# Mutating a minibinder against a bacterial DNA replication protein

Target, a bacterial DNA replication protein: MNSPKITQIPLDLGHRTAFGRENFLVTESNSEAVAWVDKWPAWPTPVTILYGPAASGKSHLLSVWCDKTNASSISPHVVADYSRTQLERKKITPVAVDRADFLIGDIEGERGLFHLYNAVKESGATMMMTSCVPPSELDFVLPDLASRLRAAQTVRINPPDDTLLSAVLVKLFADRQLKVSTDVIRYLVPRMERSLDAAVKLVSDADKLALSEKKGITVPLVRQILMKNLG

Starting binder, 83 residues: GNRQLEYIEEIFVQMGADPEEILRLLAELAAILDPDNEADRRFFEGAGEELDELREEEDFKSPKAQEYIAQFRAREKEFRAAQ

A model of the two together, with the target as the first chain:
Amino acid sequence: MNSPKITQIPLDLGHRTAFGRENFLVTESNSEAVAWVDKWPAWPTPVTILYGPAASGKSHLLSVWCDKTNASSISPHVVADYSRTQLERKKITPVAVDRADFLIGDIEGERGLFHLYNAVKESGATMMMTSCVPPSELDFVLPDLASRLRAAQTVRINPPDDTLLSAVLVKLFADRQLKVSTDVIRYLVPRMERSLDAAVKLVSDADKLALSEKKGITVPLVRQILMKNLG
Amino acid sequence: GNRQLEYIEEIFVQMGADPEEILRLLAELAAILDPDNEADRRFFEGAGEELDELREEEDFKSPKAQEYIAQFRAREKEFRAAQ
């Protein structure tokens, strides 16, 4: 039917094309999370919380799961309204909520999530949520929700290690036929945000700056980029 | 050969990686590439032939090295199947 990749290409400077599960990198940092997603639909419990720091790949892995399951992706901002108006009228499909931790601490958000959780369980459907921290570290207002989410399957995902991030940077520079020294890679990796999106943007910014200054990609040049990105 | 793959290999050699580690990194990199992305498709052009030549060299005959080559080749096959 609709292919969101086609209609969105002109405006997405950092958008990756849709990853199929076979294209998602399996590393030591994410292998447990990927294996868990692969077990669907044979999950022993219906609700999974995928947690990890910003840029760990949690949103992308959730997107992979949504594509596989045709899950309804519900923004945390509208969960309360969705739960009040939509659940009684809709067939329950698998459900995804990216950054469900945004709902915790707000009574209306927690009530909405609790109702959604119950509806999914009662229907026999499955649910995947992401969070930046595990449920044990969230300050719930509703004890009933706390008990449910703390009993849910939790799966950790971490960002790629230094070695893989180095490989990604080298490949991205090579894609643009930009020569870089090992000193540049060694400088960047401990100082940059540890994500694929950050690597893509950094290499793009470095390409633009090197062109405008008619210079190669050097440590001073990438330092300028990193200083700007701290803002 | 594949000039992009050769360049990437040269960089990792300069960073102190041994042949087995280079193959591991190439296999892991290949796993994250997207068949719908033109640059990622170009990365695989000629790469299989380059790895086949390396497979015959003594430095790449270890069981672990062969495993990484096989992983890379399996990923390349998936790219060809996806177009």

The site centers on the target's helix from Thr163 to Asp175, where nonpolar Ala167, Val168, Val170 and Ala174 surround Lys171. The binder's first three helices cover it, and the first also reaches the target's Thr182, Ile185 and Arg186. All structures and binding effects here are computed, not measured.

Each step mutates the working design, the best binder so far. Target residues are labelled as such; all others are the binder's.

## Step 1: Glu28→Leu and Leu29→Met

Glu28 grazes target Leu164, while Leu29 rests against target Val168 and Lys171. The variant is predicted to bind far more weakly. No reliable pose emerges, so contacts cannot show which mutation is responsible.

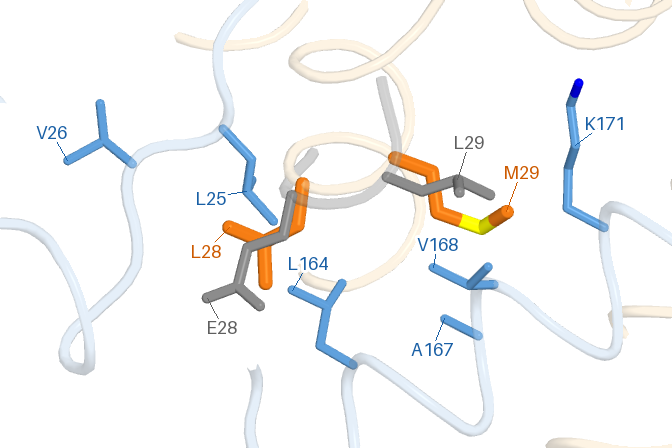
Glu28→Leu and Leu29→Met overlaid on the earlier pose near target Leu164, Val168 and Lys171, with old side chains gray, new ones orange and target residues blue. In every panel, a dashed line is a polar contact in that particular model; the text goes by what most predictions agree on, which may be fewer bonds.

## Step 2: Ile8→Phe and Leu29→Gln

Ile8 lies against target Val170 and Lys171, and Leu29 against target Val168 and Lys171. Much weaker binding is predicted, with no dependable placement. A bulky ring and a polar amide may each fit poorly where aliphatic side chains sat.

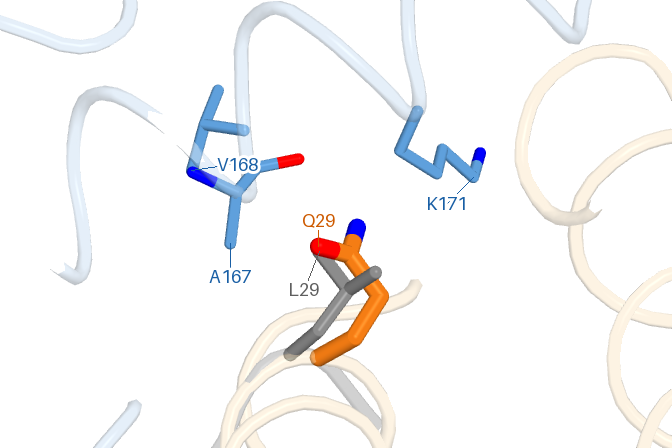
Leu29→Gln overlaid on the earlier pose, with target Ala167, Val168 and Lys171.

## Step 3: Phe12→Gln and Glu78→Tyr

Phe12 covers target Ser166 and Ala167; Glu78 makes no lasting contact. This pair is predicted to bind far more weakly and yields no trustworthy complex. Losing nonpolar cover at position 12 is a plausible cause, though it is not tested alone.

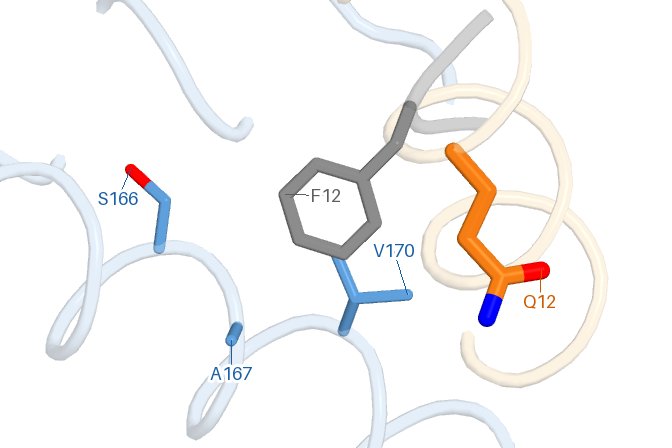
Phe12→Gln overlaid on the earlier pose, with target Ser166, Ala167 and Val170.

## Step 4: Ile32→Lys and Arg42→Asp

Ile32 meets target Leu25, and Arg42 brushes target Asp175. Predicted binding weakens sharply, and the pose becomes uncertain. Lysine may bring charge into a hydrophobic contact, while aspartate could repel target Asp175.

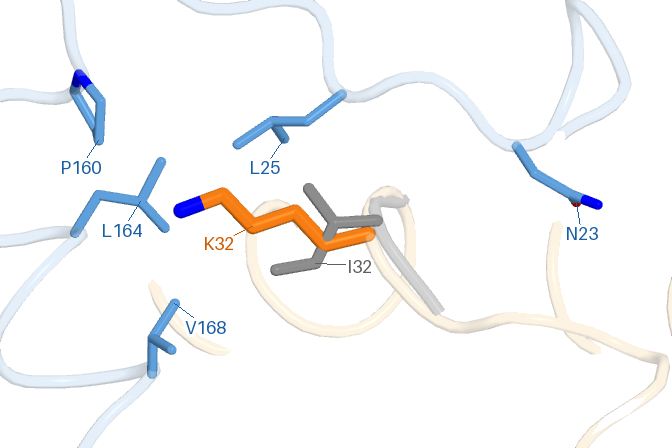
Ile32→Lys overlaid on the earlier pose, with target Leu25, Leu164 and Val168.

## Step 5: Leu29→Tyr and Arg75→Tyr

Leu29 sits on target Val168 and Lys171, whereas Arg75 has no stable target partner. The result is predicted to bind much more weakly. Without a reliable pose, crowding by the ring at position 29 is only a suggestion.

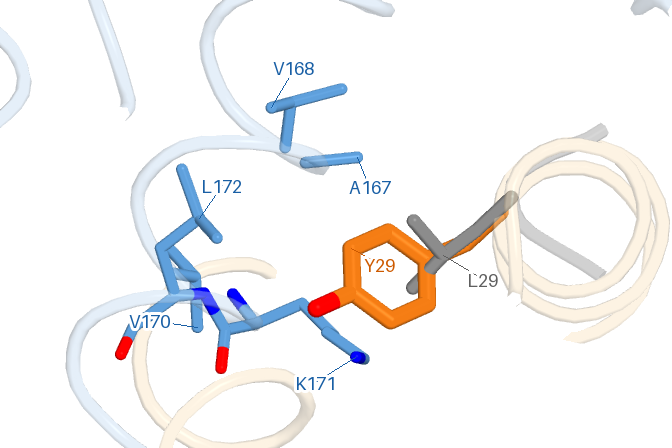
Leu29→Tyr overlaid on the earlier pose, with target Val168, Lys171 and Leu172.

## Step 6: Ile11→Leu and Leu29→Trp

Ile11 touches target Val170, and Leu29 touches target Val168 and Lys171. Binding is predicted to be far weaker, with no convincing arrangement of the chains. Tryptophan may be too large, although the altered branching at position 11 could also matter.

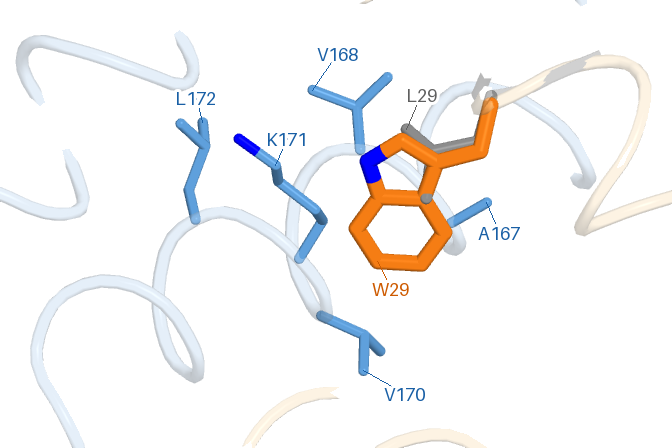
Leu29→Trp overlaid on the earlier pose, with target Val168, Lys171 and Leu172.

## Step 7: Tyr7→Glu and Leu25→Ala

Tyr7 lies against target Ala174 and Lys179 and hydrogen-bonds to the backbone of target Val180. Leu25 contacts target Thr163. The variant is predicted to bind far more tightly and becomes the working design.

Glu7 only skims target Val170 and Ala174, and Ala25 skims target Thr163 and Ala167. Phe12 and Arg24 now reach target Thr163, while Ile8 leaves target Lys171. Smaller side chains may let the helices seat better, but neither mutation can take sole credit.

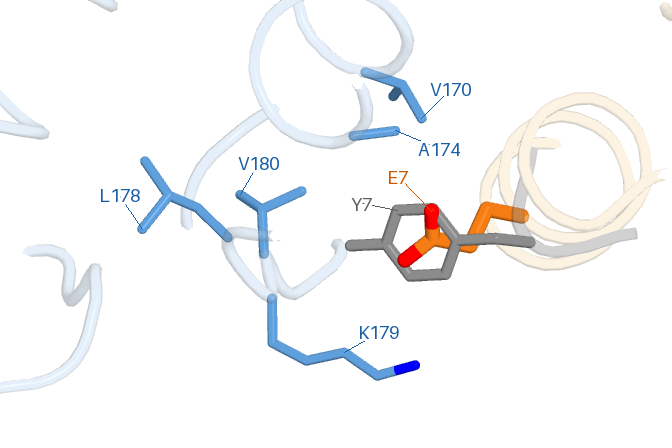
Tyr7→Glu, with target Val170, Ala174, Lys179 and Val180.

## Step 8: Ile8→Leu and Phe43→Ala

Ile8 rests on target Val170, and Phe43 on target Lys171. The pair is predicted to bind much more weakly, and no credible pose remains. Alanine probably uncovers the hydrocarbon stem of that lysine; leucine's different shape may add to the cost.

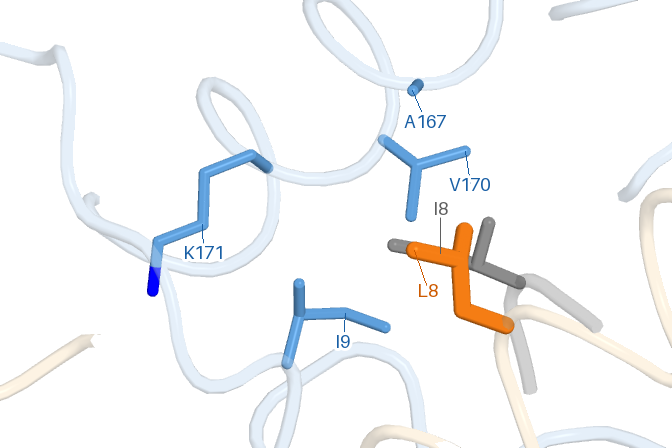
Ile8→Leu, with target Ala167, Val170 and Lys171.

## Step 9: Glu7→Tyr and Phe12→Tyr

Glu7 lightly touches target Val170 and Ala174, while Phe12 spans target Thr163, Ser166 and Ala167. This variant is predicted to bind more weakly.

Tyr7 contacts target Val170 and recovers its hydrogen bond to target Val180. Tyr12 keeps the ring's packing and adds hydrogen bonds to the backbone of target Thr163 and Ala167. These contacts do not explain the loss, though burying polar groups can cost more than their bonds repay.

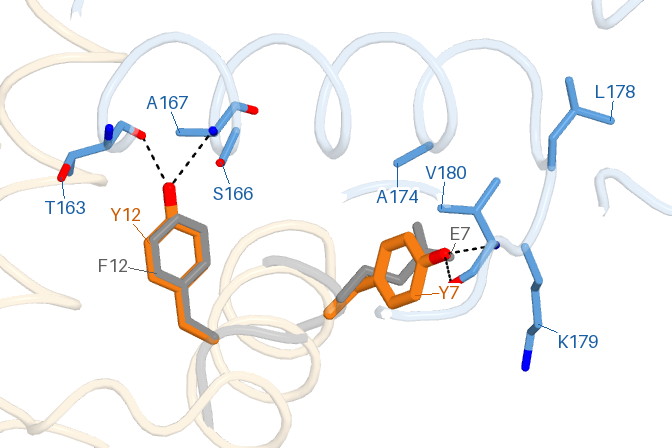
Glu7→Tyr and Phe12→Tyr, with the old binder overlaid on the new pose near target Thr163, Ala167 and Val180.

## Step 10: Leu29→Met and Arg75→Gln

Leu29 contacts target Val168 and Lys171; Arg75 has no steady partner on the target. Far weaker binding is predicted.

Met29 keeps both contacts and adds target Ala167, Ala25 settles on target Thr163, and Gln75 remains unengaged. Nothing here accounts for the drop. Since every replacement of Leu29 has fared badly, leucine's particular shape may matter, although each came with another mutation.

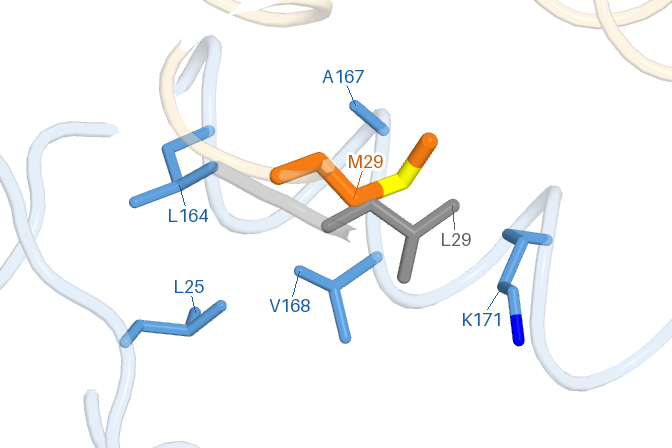
Leu29→Met, with target Ala167, Val168 and Lys171.

## Step 11: Phe12→Tyr and Gln14→Leu

Phe12 covers target Thr163, Ser166 and Ala167. Gln14 hydrogen-bonds to target Thr182 and, through its backbone, to target Arg186. The design is predicted to bind much more weakly.

The pose shifts. Leu14 touches target Thr182 and Ile185 without either hydrogen bond, and Tyr12 loses steady contact. Gln4 releases target Asp175, and Met15 leaves target Thr182 and Ile185. The first helix appears to have lost its anchoring.

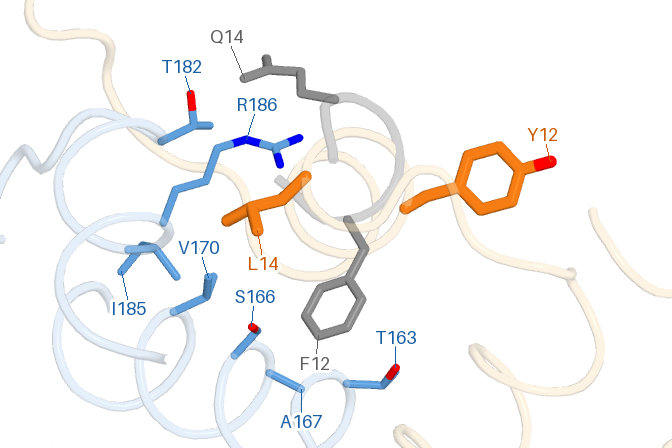
Phe12→Tyr and Gln14→Leu, with target Ser166, Thr182, Ile185 and Arg186.

## Step 12: Glu28→Tyr and Tyr68→Met

The binder's Glu28 touches target Thr27 and hydrogen-bonds to the backbone of target Glu28, but sits near the negative charges of target Glu28 and Asp161. Tyr68 also hydrogen-bonds to target Glu28. Predicted binding falls steeply.

Tyr28 lies against target Thr27 and Leu164, Met68 makes no lasting contact, and Arg24 leaves target Thr163. The lost hydrogen bonds or the ring's bulk may outweigh any relief from repulsion.

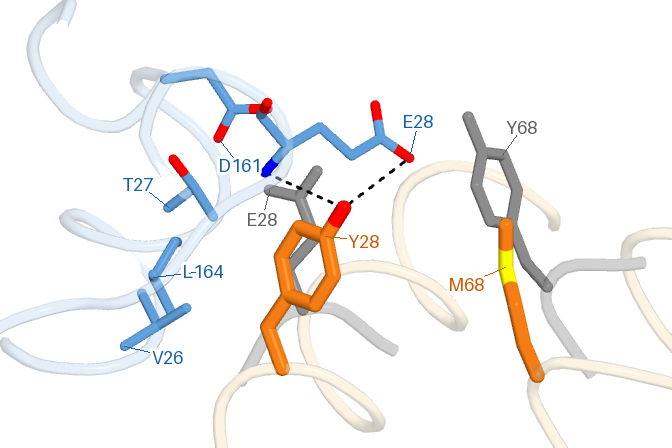
Glu28→Tyr and Tyr68→Met, with target Thr27, Glu28, Asp161 and Leu164.

## Step 13: Ala25→Arg and Ala31→Val

Ala25 grazes target Thr163 and Ala167, and Ala31 grazes target Leu25. The variant is predicted to bind far more weakly and cannot be placed reliably. One or both positions may lack room for a larger side chain.

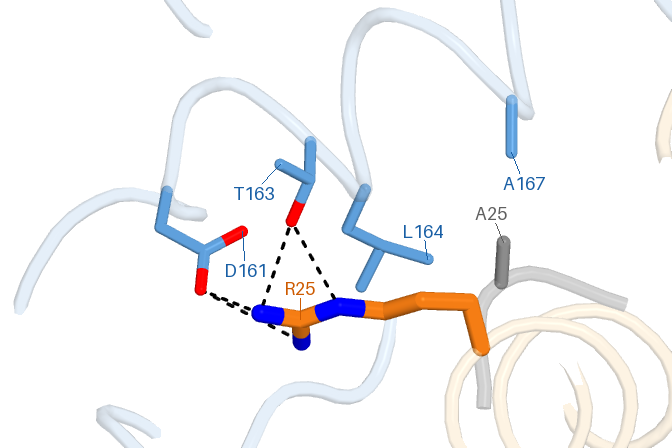
Ala25→Arg, with target Asp161, Thr163, Leu164 and Ala167.

## Step 14: Ala27→Met and Asp36→Glu

Neither Ala27 nor Asp36 touches the target consistently. Predicted binding is about the same, and the working design stays. The new side chains also make no steady contact, which probably explains why they are tolerated.

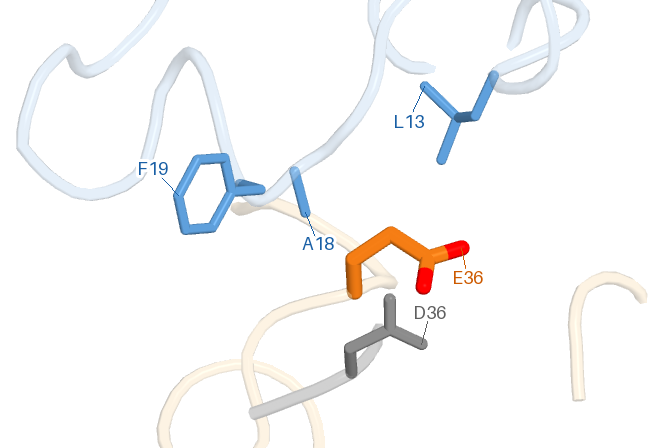
Asp36→Glu, with target Leu13, Ala18 and Phe19.

## Step 15: Phe12→Leu and Glu28→Gln

Phe12 spans target Thr163, Ser166 and Ala167. The binder's Glu28 contacts target Thr27 and the backbone of target Glu28, close to acidic side chains. This variant is predicted to bind more tightly and becomes the working design.

Leu12 touches only target Thr163, while Gln28 lies against target Leu25, Thr27 and Leu164. Glu7, Ile8 and Ala25 gain packing on target Val170, Ala167 and Thr163, respectively, although Arg24 leaves target Thr163. Glutamine may remove repulsion without tyrosine's bulk, and leucine may allow closer seating; their contributions cannot be separated.

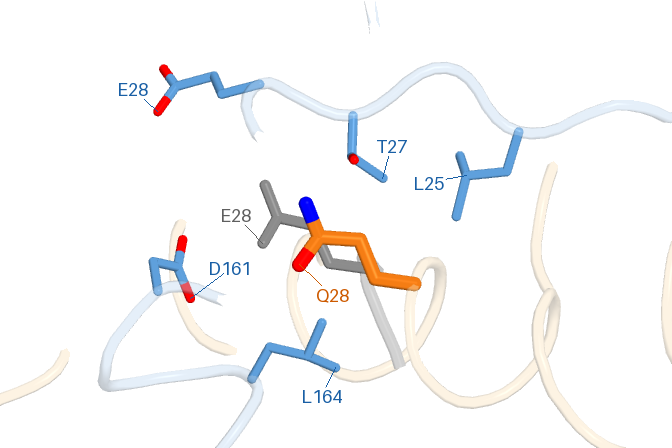
Glu28→Gln, with target Leu25, Thr27, Glu28, Asp161 and Leu164.

## Step 16: Gln4→Met and Ala25→Val

Gln4 touches target Ala174 and hydrogen-bonds to target Asp175; Ala25 rests on target Thr163. Weaker binding is predicted.

The pose moves. Met4 contacts target Lys171, Ala174 and Asp175 but loses the hydrogen bond, Val25 adds target Leu164, and Glu21 hydrogen-bonds to target Thr163. The added contacts may not offset the lost polar anchor or crowding at position 25.

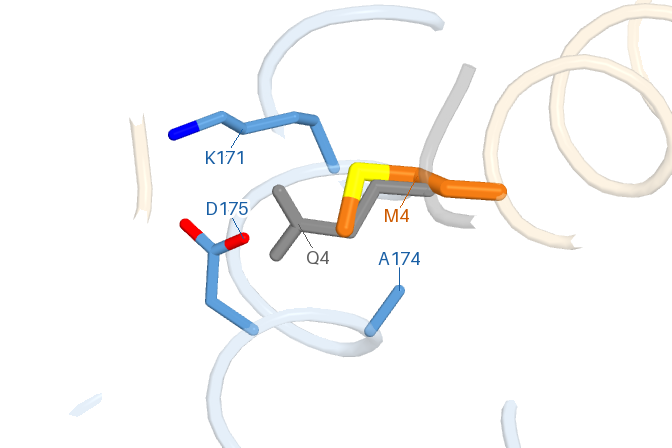
Gln4→Met, with target Lys171, Ala174 and Asp175.

## The resulting design

The best design comes from step 15 and carries Tyr7→Glu, Phe12→Leu, Leu25→Ala and Glu28→Gln. It is predicted to bind far more tightly than the starting binder, with a confidently modelled interface.

Final binder: GNRQLEEIEEILVQMGADPEEILRALAQLAAILDPDNEADRRFFEGAGEELDELREEEDFKSPKAQEYIAQFRAREKEFRAAQ

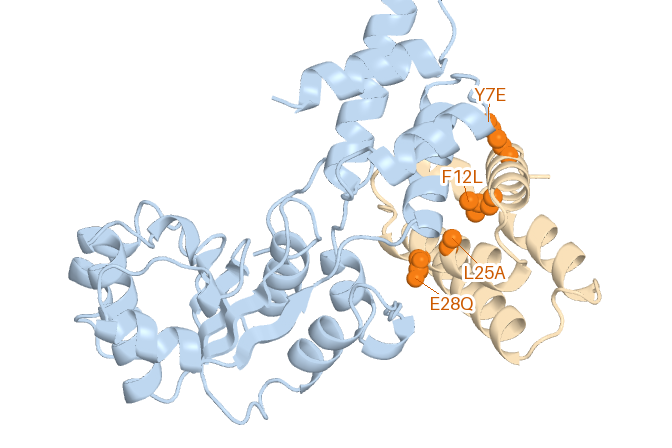
The final complex, with the target pale blue, the binder pale orange and side chains that differ from the start as orange spheres.

## What the target wants

The predictions favor a closely fitted nonpolar core: Ile8 and Ile11 on target Val170, Leu29 on target Val168, and Met15 on target Ile185. Target Lys171 is enclosed by Leu29, Leu33 and Phe43 and forms a salt bridge with Asp40. Ile32 supplies a further hydrophobic contact, now with target Leu11 and Leu196.

At the edges, they favor polar partners: Gln4 for target Asp175, Gln14 for target Thr182, Arg24 for target Asp161, and neutral Gln28 beside the target's acidic residues. Near target Thr163, modest nonpolar side chains, Leu12 and Ala25, fare best, and glutamate accompanies the largest gain at position 7.

Because mutations came in pairs, these preferences remain inferences. The predictions argue against replacing Leu29, enlarging Ala25, putting polar groups at position 12 or charge at position 32, and trading hydrogen-bonding glutamines for extra hydrophobic contact.